Fitting a nanobody to a bacterial DUF1902 protein

A valine sits on an exposed strand of this bacterial DUF1902 domain-containing protein, offering a binder both a greasy side chain and a backbone to pair with. Our starting design, a nanobody, lays its CDR3 loop against it. The structures here come from models, and every effect on binding is computed from them rather than measured.

Target sequence: MGKKAEIRLDILIKKEEDYFLAHCLQFDIVTTADTLEEVRKDIINLCRAHIEFSHEHDNLDYLFSPAPKEVWAEYLAMSKKEDCDVENTSFNDSPRMNPFTAQEVYCYA

Starting nanobody: DVQLVESGGGLVNPGGSLRLSCAASGRTFSDYSYGWFRQAPGKEREFVVAINRNGRTLDAVSLEGRFTISRDNAKNTVYLQINSLRPEDTAVYYCASRQEFYGALYRGSRQADYWGQGTLVTVSS

The two are predicted to dock like this:
């Protein structure tokens, strides 16, 4: 079995008034949760499911749908702040789907 | 095989308000994320606002919070409240849906599985 190419994801995480929001920039997919731990888990599971679905249907045009340039600009600005965390994680769940990495950026208020 | 039907469009004065409805039929309303998009004459369809099955929402920042989405699972209906209407809000408004996983809110028009036929909102100048 040949390996699939690695997908690199950028994820912006923000604390809203009473919840957390995670935005995957390559897929333009957003999710929310009550805690940071939950939103990190949910966005990764969502990205995994999205990759799996695209692979099952052999439709790369469906897979990538980049977020608007304003979101990318916000992500880059937050990644440069000293009080923001940048975390990198790798996922290689199955030979039947692409492995992927996620760079998550979160700024404490 | 989800069907979406928008209603409530019409002619309104600047500064007024309007509420649009999107009636969903077919399977399992509660498993879907919903959103509103709009298309002004000569422009590309743009994202307005979305809601997931847990009631969390995401709106386009450029619309300054004037657009509010809600859902009524008992009536299989999604609503769009539009306040402080401006002539530039004139557009055909479309309801869209996609099966939701992990609380997803989908902002991209190419990510939608189902579309309504649209309802026209005209704001007089």
């Amino acid at each position: 079995m040949g390996k699939k190419a690695e997908i690199r994801l950028d994820i912006l995480i923000k604390k809203e008034e009473d919840y957390f929001l995670a935005h995957c920039l390559q897929f333009d997919i957003v999710t929310t949760a009550d805690t940071l731990e939950e939103v990190r888990k949910d966005i990764i599971n969502l990205c995994r499911a999205h990759i799996e679905f695209s692979h099952e249907h052999d439709n790369l045009d469906y897979l990538f749908s980049p977020a608007p340039k304003e979101v990318w600009a916000e992500y880059l600005a937050m990644s440069k702040k000293e009080d923001c965390d940048v975390e990198n994680t790798s996922f290689n769940d199955s030979p039947r789907m692409n492995p992927f990495t996620a760079q998550e950026v979160y700024c404490y208020a | 095989d989800v069907q979406l039907v928008e209603s409530g469009g019409g002619l309104v004065n600047p500064g007024g308000s309007l509420r649009l409805s999107c009636a969903a039929s077919g399977r399992t309303f509660s498993d879907y994320s919903y959103g509103w998009f709009r298309q002004a004459p000569g422009k590309e369809r743009e994202f307005v606002v979305a809601i997931n099955r847990n009631g969390r929402t995401l709106d386009a920042v450029s619309l300054e919070g004037r657009f509010t989405i809600s859902r009524d699972n008992a009536k299989n209906t999604v609503y769009l409240q539009i306040n402080s209407l401006r002539p530039e809000d004139t557009a055909v408004y479309y309801c869209a849906s996609r099966q939701e996983f992990y609380g997803a809110l989908y902002r991209g028009s190419r990510q939608a599985d189902y579309w309504g036929q649209g309802t026209l909102v005209t704001v007089s100048s």

Numbering runs sequentially along each chain, not by an antibody scheme. The valine is the target's Val30. Mutated residues always belong to the nanobody, and the partners they touch belong to the target. Each mutant is compared with the baseline, the best design so far.

We begin with Tyr32→Glu in CDR1 and Arg56→Ile in CDR2. Tyr32 has no lasting contact, while Arg56 rests on the target's Tyr19, hydrogen-bonds to Thr32 and forms a salt bridge with Asp34. The mutant is predicted to be far less able to bind. No reliable pose emerges. Losing the salt bridge may matter, but either mutation could be responsible.

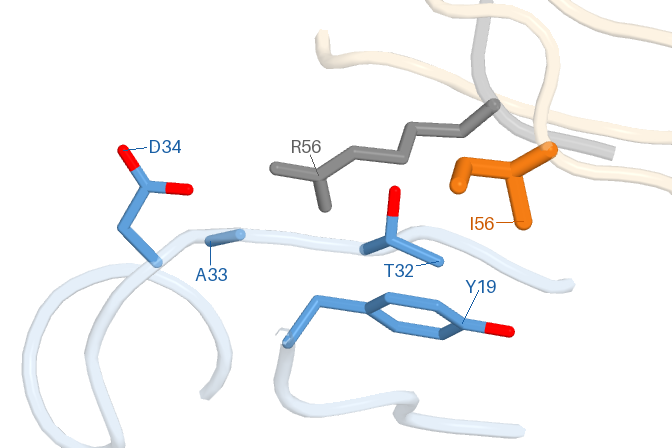
Arg56→Ile near Tyr19, Thr32 and Asp34, with the old side chain gray, the new one orange and target residues blue. Each close-up shows one of several predicted models, with close polar atoms joined by dashes; a bond that most other predictions lack is treated as absent in the text.

Next come Asn52→Phe in CDR2 and Gly103→Ser in CDR3. Asn52 grazes the target's Thr32, and Gly103 skims the strand from Val30 to Thr32. With both introduced, we expect much looser binding. The model cannot place the nanobody with confidence, perhaps because larger side chains crowd the strand.

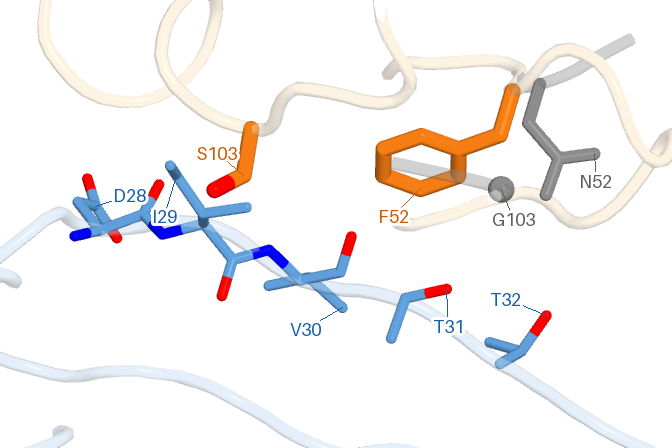
Gly103→Ser and Asn52→Phe, overlaid on the baseline pose, beside target residues Asp28 to Thr32.

Asn54→Lys changes a CDR2 residue with no steady partner. Judged against the baseline, the predicted hold is firmer. Lys54 forms a salt bridge with Asp34, and the added positive charge probably suits that acidic loop. The nanobody's Asn52 also gains a hydrogen bond to Thr32, and its Arg110 settles against Tyr62, although Tyr106 leaves Ile29. Lys54 joins the baseline.

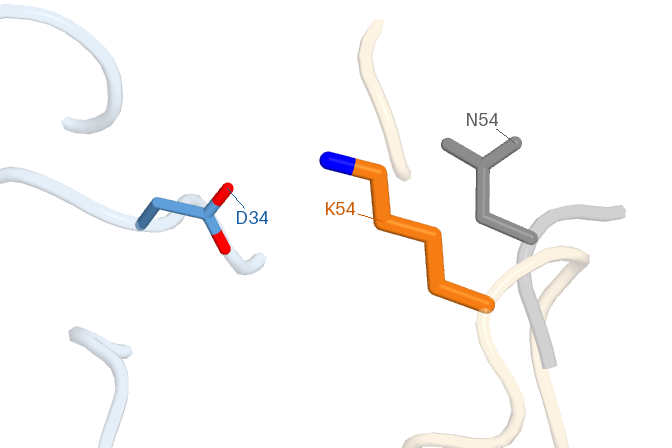
Asn54→Lys beside the target's Asp34.

Gly103→Tyr alters a residue whose backbone now hydrogen-bonds to the target's Thr31. This mutant is computed to be much less able to bind. The backbone bond survives, so the contacts do not explain the drop. Glycine may allow a closeness or a bend that other residues cannot.

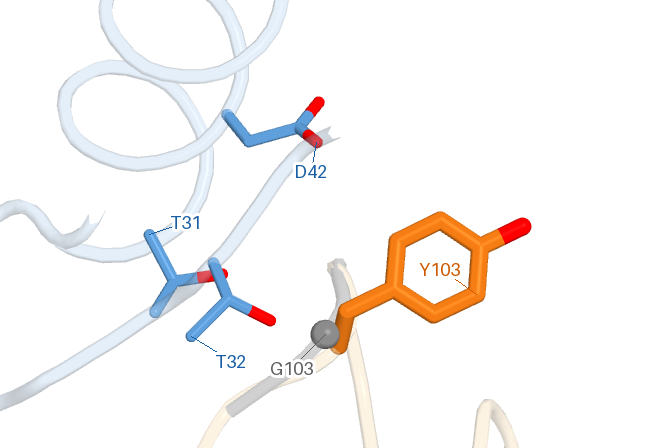
Gly103→Tyr near the target's Thr31, Thr32 and Asp42.

Ala104→Leu enlarges a CDR3 side chain resting on Leu46, in a target helix. When we introduce it, the model predicts far looser binding. It finds no dependable pose, leaving no contacts to tell us why.

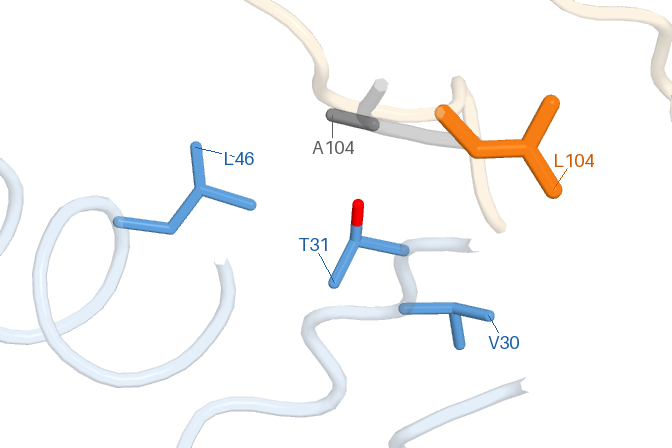
Ala104→Leu, overlaid on the baseline pose, with the target's Val30, Thr31 and Leu46.

Now Ala104→Leu is paired with Gln111→His. Ala104 lies against Leu46, and Gln111, later in CDR3, brushes Phe27, Asp28 and Ile29. The modelled hold is far looser than the baseline's. Again the pose is uncertain, and since the leucine did that alone, we learn little about the histidine.

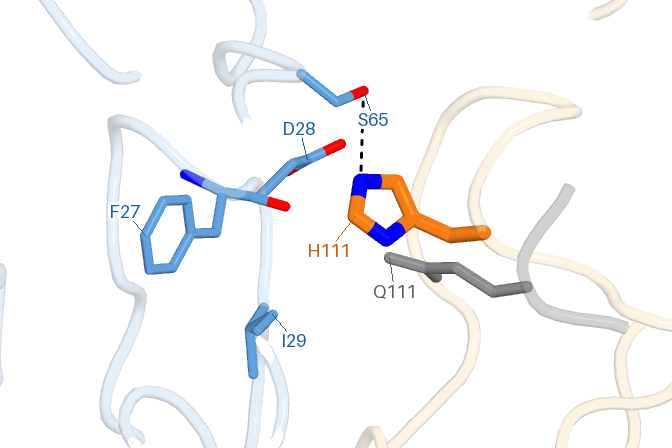
Gln111→His near the target's Phe27, Asp28, Ile29 and Ser65.

Leu105→Ile and Arg107→Tyr both fall in CDR3. Leu105 covers Val30 and pairs with it backbone to backbone, while Arg107 lies against Asp28 and Pro68 and forms a salt bridge with the aspartate. The pair is expected to leave the nanobody far less able to bind. No convincing pose appears. Isoleucine branches closer to the backbone and tyrosine lacks the charge, so either could be the cause.

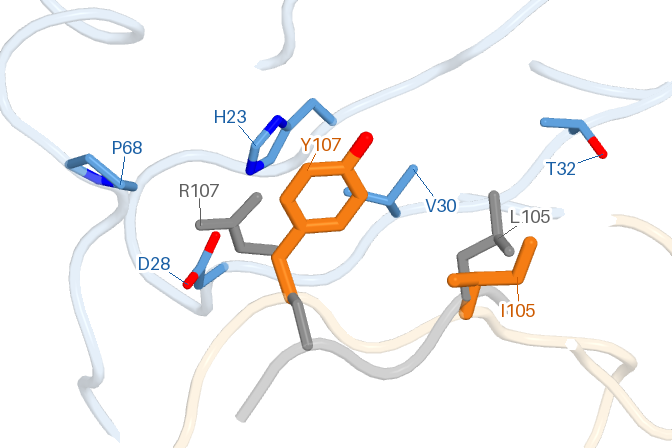
Arg107→Tyr and Leu105→Ile with the target's His23, Asp28, Val30, Thr32 and Pro68.

Arg56→Tyr replaces the arginine that leans on Tyr19 and Thr32 and pairs with Asp34. With this mutation alone, predicted binding is much looser. The model settles on no clear pose. A ring could plausibly lie against Tyr19, but it cannot supply a positive charge for Asp34.

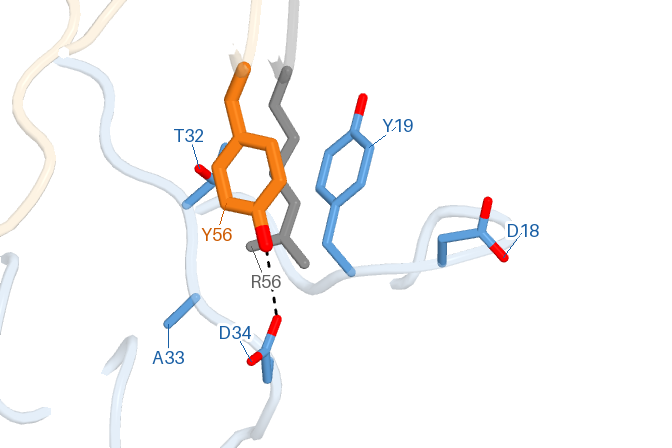
Arg56→Tyr near the target's Tyr19, Thr32 and Asp34.

Asn52→Ser shortens the side chain that hydrogen-bonds to the target's Thr32. Against the baseline, the computed hold is far weaker. The pose becomes unreliable. Serine is polar too, but may be too short to make the same bond.

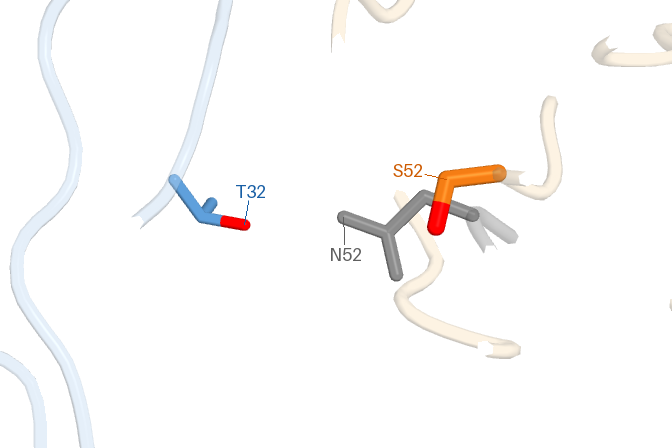
Asn52→Ser beside the target's Thr32.

Arg56→Ile returns with Leu105→Phe, changing both the arginine at Tyr19, Thr32 and Asp34 and the leucine on Val30. The mutant is predicted to be far less able to bind. Phe105 keeps the Val30 contacts, but the pose shifts and Ile56 has no steady partner. The nanobody's Asn52 and Lys54 lose their bonds and its Tyr102 leaves Asp42, though Tyr106 regains Ile29. CDR2 seems to have come loose.

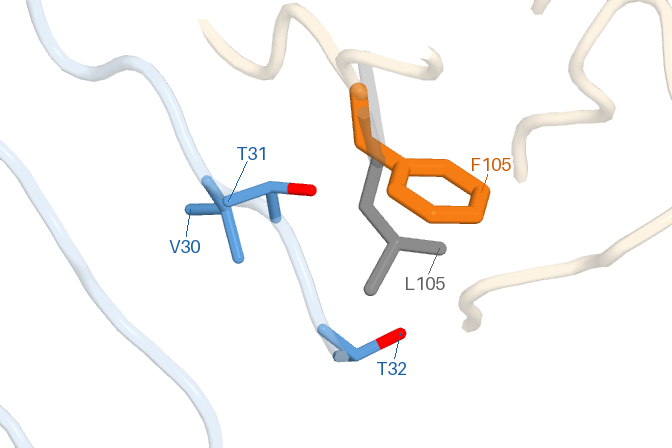
Leu105→Phe along the target's Val30, Thr31 and Thr32.

Tyr106→Leu comes with Gln111→His. The CDR3 tyrosine has no stable contact, and the glutamine only grazes Phe27 to Ile29. If we introduce both, we expect much tighter binding. His111 hydrogen-bonds to the backbone of Phe27 and rests on Ile29, while Arg107 reaches Val30 and Arg56 slips off Thr32. Leu106 has no steady partner, but may help the loop settle, so the credit cannot be divided. Both enter the baseline.

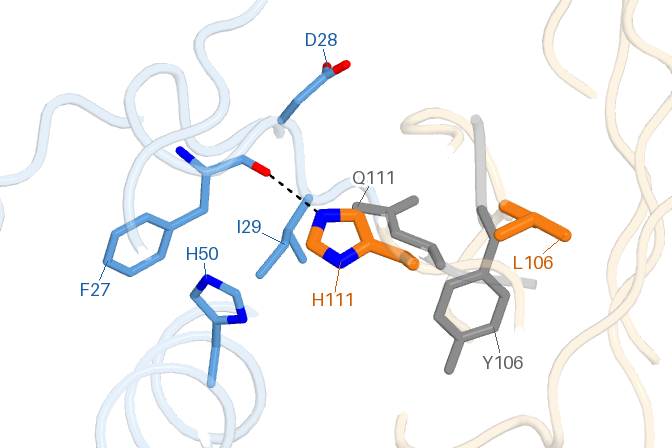
Gln111→His and Tyr106→Leu with the target's Phe27, Asp28, Ile29 and His50.

Phe101→Ile and Arg107→Tyr change a CDR3 ring that just brushes Leu46 and the arginine spanning Asp28, Val30 and Pro68. Compared with the baseline, the predicted hold is looser. Ile101 meets Leu46, and Tyr107 keeps the arginine's neighbors and adds His23. The nanobody's Leu58 moves from Val30 to Leu21. The Asp28 salt bridge is gone, though, and the extra packing may not repay it.

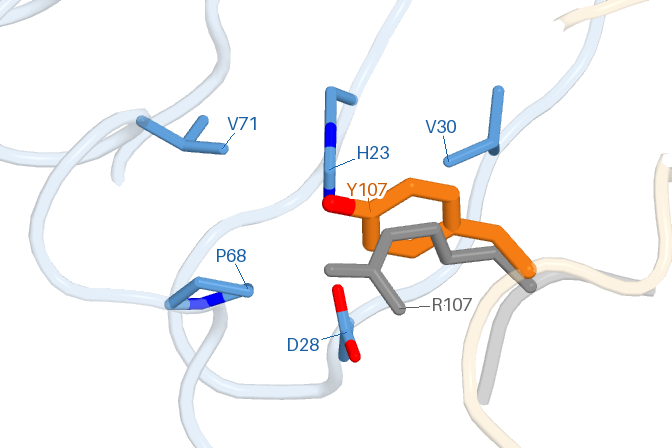
Arg107→Tyr among the target's His23, Asp28, Val30, Pro68 and Val71.

Arg56→Ser is combined with Gly108→Ala. The arginine touches Tyr19 and pairs with Asp34, while the CDR3 glycine skims Asp28. The model leaves this mutant much less able to bind. Ser56 rests on Tyr19 and Thr32, Ala108 still only skims Asp28, and His111 loses Ile29. The missing salt bridge is a likely cause, since every replacement for Arg56 so far lacks its charge.

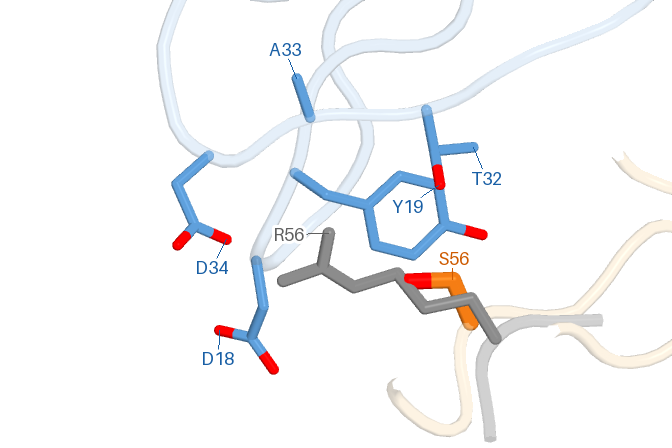
Arg56→Ser near the target's Tyr19, Thr32 and Asp34.

Ala104→Leu now accompanies Gly108→Asn, at the small residues touching Leu46 and grazing Asp28. With the pair in place, predicted binding is tighter. Leu104 rests on Leu46, and Asn108 nestles against Asp28, hydrogen-bonding to it and to Ser65. Arg56 regains Thr32, while His111 loses its contacts. Leucine fared badly here before, so its effect appears to depend on its CDR3 neighbors. Both mutations are carried into the baseline.

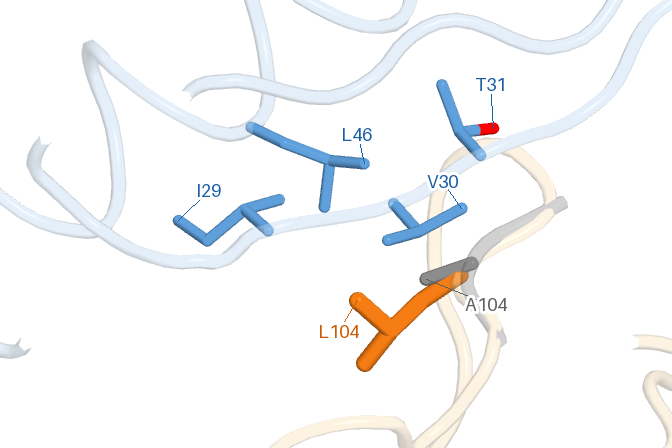
Ala104→Leu near the target's Ile29, Val30, Thr31 and Leu46.

Arg110→Asn changes a CDR3 residue lying against Tyr62 and Ser65 in a target loop. The computed hold is about the same as the baseline's. Asn110 keeps Tyr62 and hydrogen-bonds to Ser65, while Asn108 and His111 gain bonds to the target's backbone. Charge seems dispensable here, but with no clear gain, Arg110 stays.

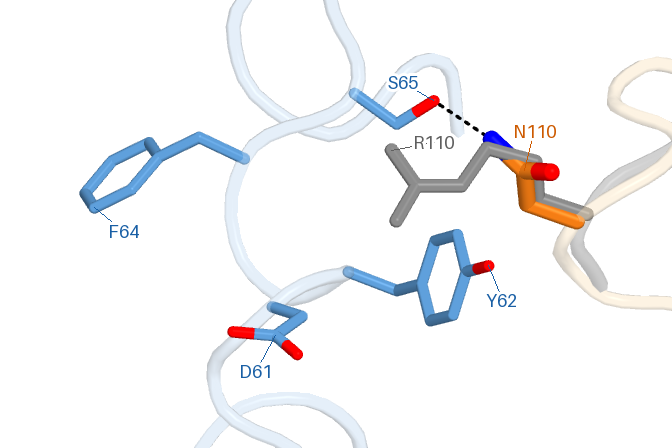
Arg110→Asn beside the target's Asp61, Tyr62, Phe64 and Ser65.

Leu105→Trp enlarges the residue that covers and pairs with Val30. It is predicted to leave the nanobody far less able to bind. Trp105 keeps the backbone bond and spreads onto Tyr19, Leu21 and Thr32, and Arg56 gains a bond to Thr32. However, the nanobody's Leu58 loses Val30, so the big ring may crowd its neighbors despite touching more of the target.

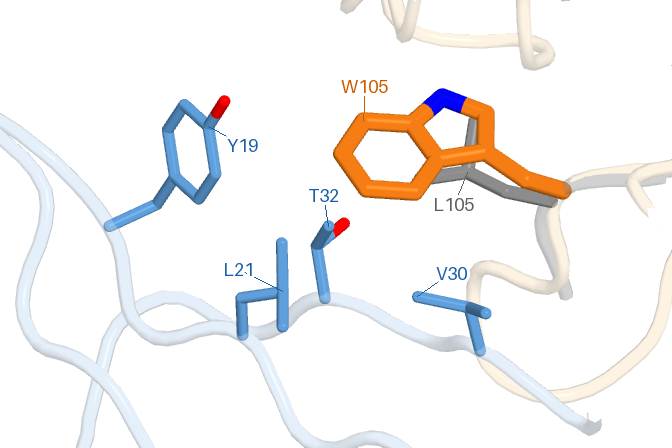
Leu105→Trp with the target's Tyr19, Leu21, Val30 and Thr32.

Lys54→Asn and Asn108→Gly restore starting residues where the baseline bonds to Asp34, Asp28 and Ser65. If we make both changes, we expect looser binding. Asn54 has no steady partner, Gly108 merely brushes Asp28, and Arg56 leaves Thr32. His111 recovers Phe27 and Ile29, but that apparently cannot offset the lost polar bonds.

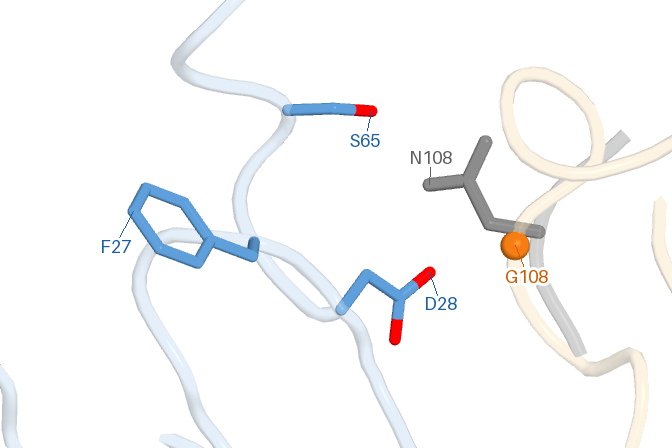
Asn108→Gly near the target's Phe27, Asp28 and Ser65.

Phe101→Lys and Arg107→Met change the ring grazing Leu46 and the arginine on Asp28, Val30 and Pro68. Against the baseline, the modelled hold is far looser. Lys101 finds no lasting partner, and Met107 keeps only Val30. Despite a few new contacts elsewhere, CDR2 loses its Asn52 hydrogen bond, its Lys54 salt bridge and the Arg56 contact with Tyr19. Losing the charge opposite Asp28 probably contributes, though the lysine may too.

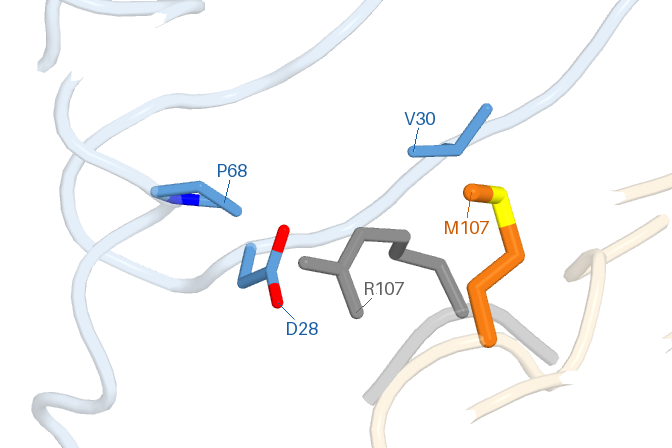
Arg107→Met beside the target's Asp28, Val30 and Pro68.

The best design overall carries Asn54→Lys, Ala104→Leu, Tyr106→Leu, Gly108→Asn and Gln111→His. It is predicted to bind far better than the start, with a confidently modelled interface.

Final nanobody: DVQLVESGGGLVNPGGSLRLSCAASGRTFSDYSYGWFRQAPGKEREFVVAINRKGRTLDAVSLEGRFTISRDNAKNTVYLQINSLRPEDTAVYYCASRQEFYGLLLRNSRHADYWGQGTLVTVSS

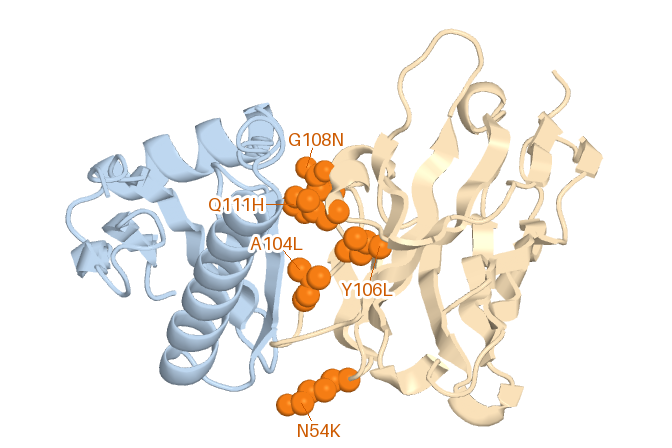
The final complex, with the target pale blue, the nanobody pale orange and side chains that differ from the start as orange spheres.

The predictions favor a binder that follows the target's strand closely and meets the aspartates at either end with positive charge. In CDR3, Tyr102 and Gly103 bond to Thr31 through their backbones, Leu105 pairs with Val30, and Tyr102 and Leu104 cover the helix around Leu46. In CDR2, Lys54 and Arg56 face Asp34, Asn52 bonds to Thr32, and Leu58 adds a greasy contact with Val30. At the other end, Arg107 pairs with Asp28 and Asn108 links it to Ser65, while position 110 accepts arginine or asparagine.

The same predictions argue against side chains at binder position 103, bulky rings at 105, shortening Asn52, and removing the charge at 56 or 107, although 107 was only changed alongside other mutations. Leucine at 104 is favored only together with the other CDR3 changes.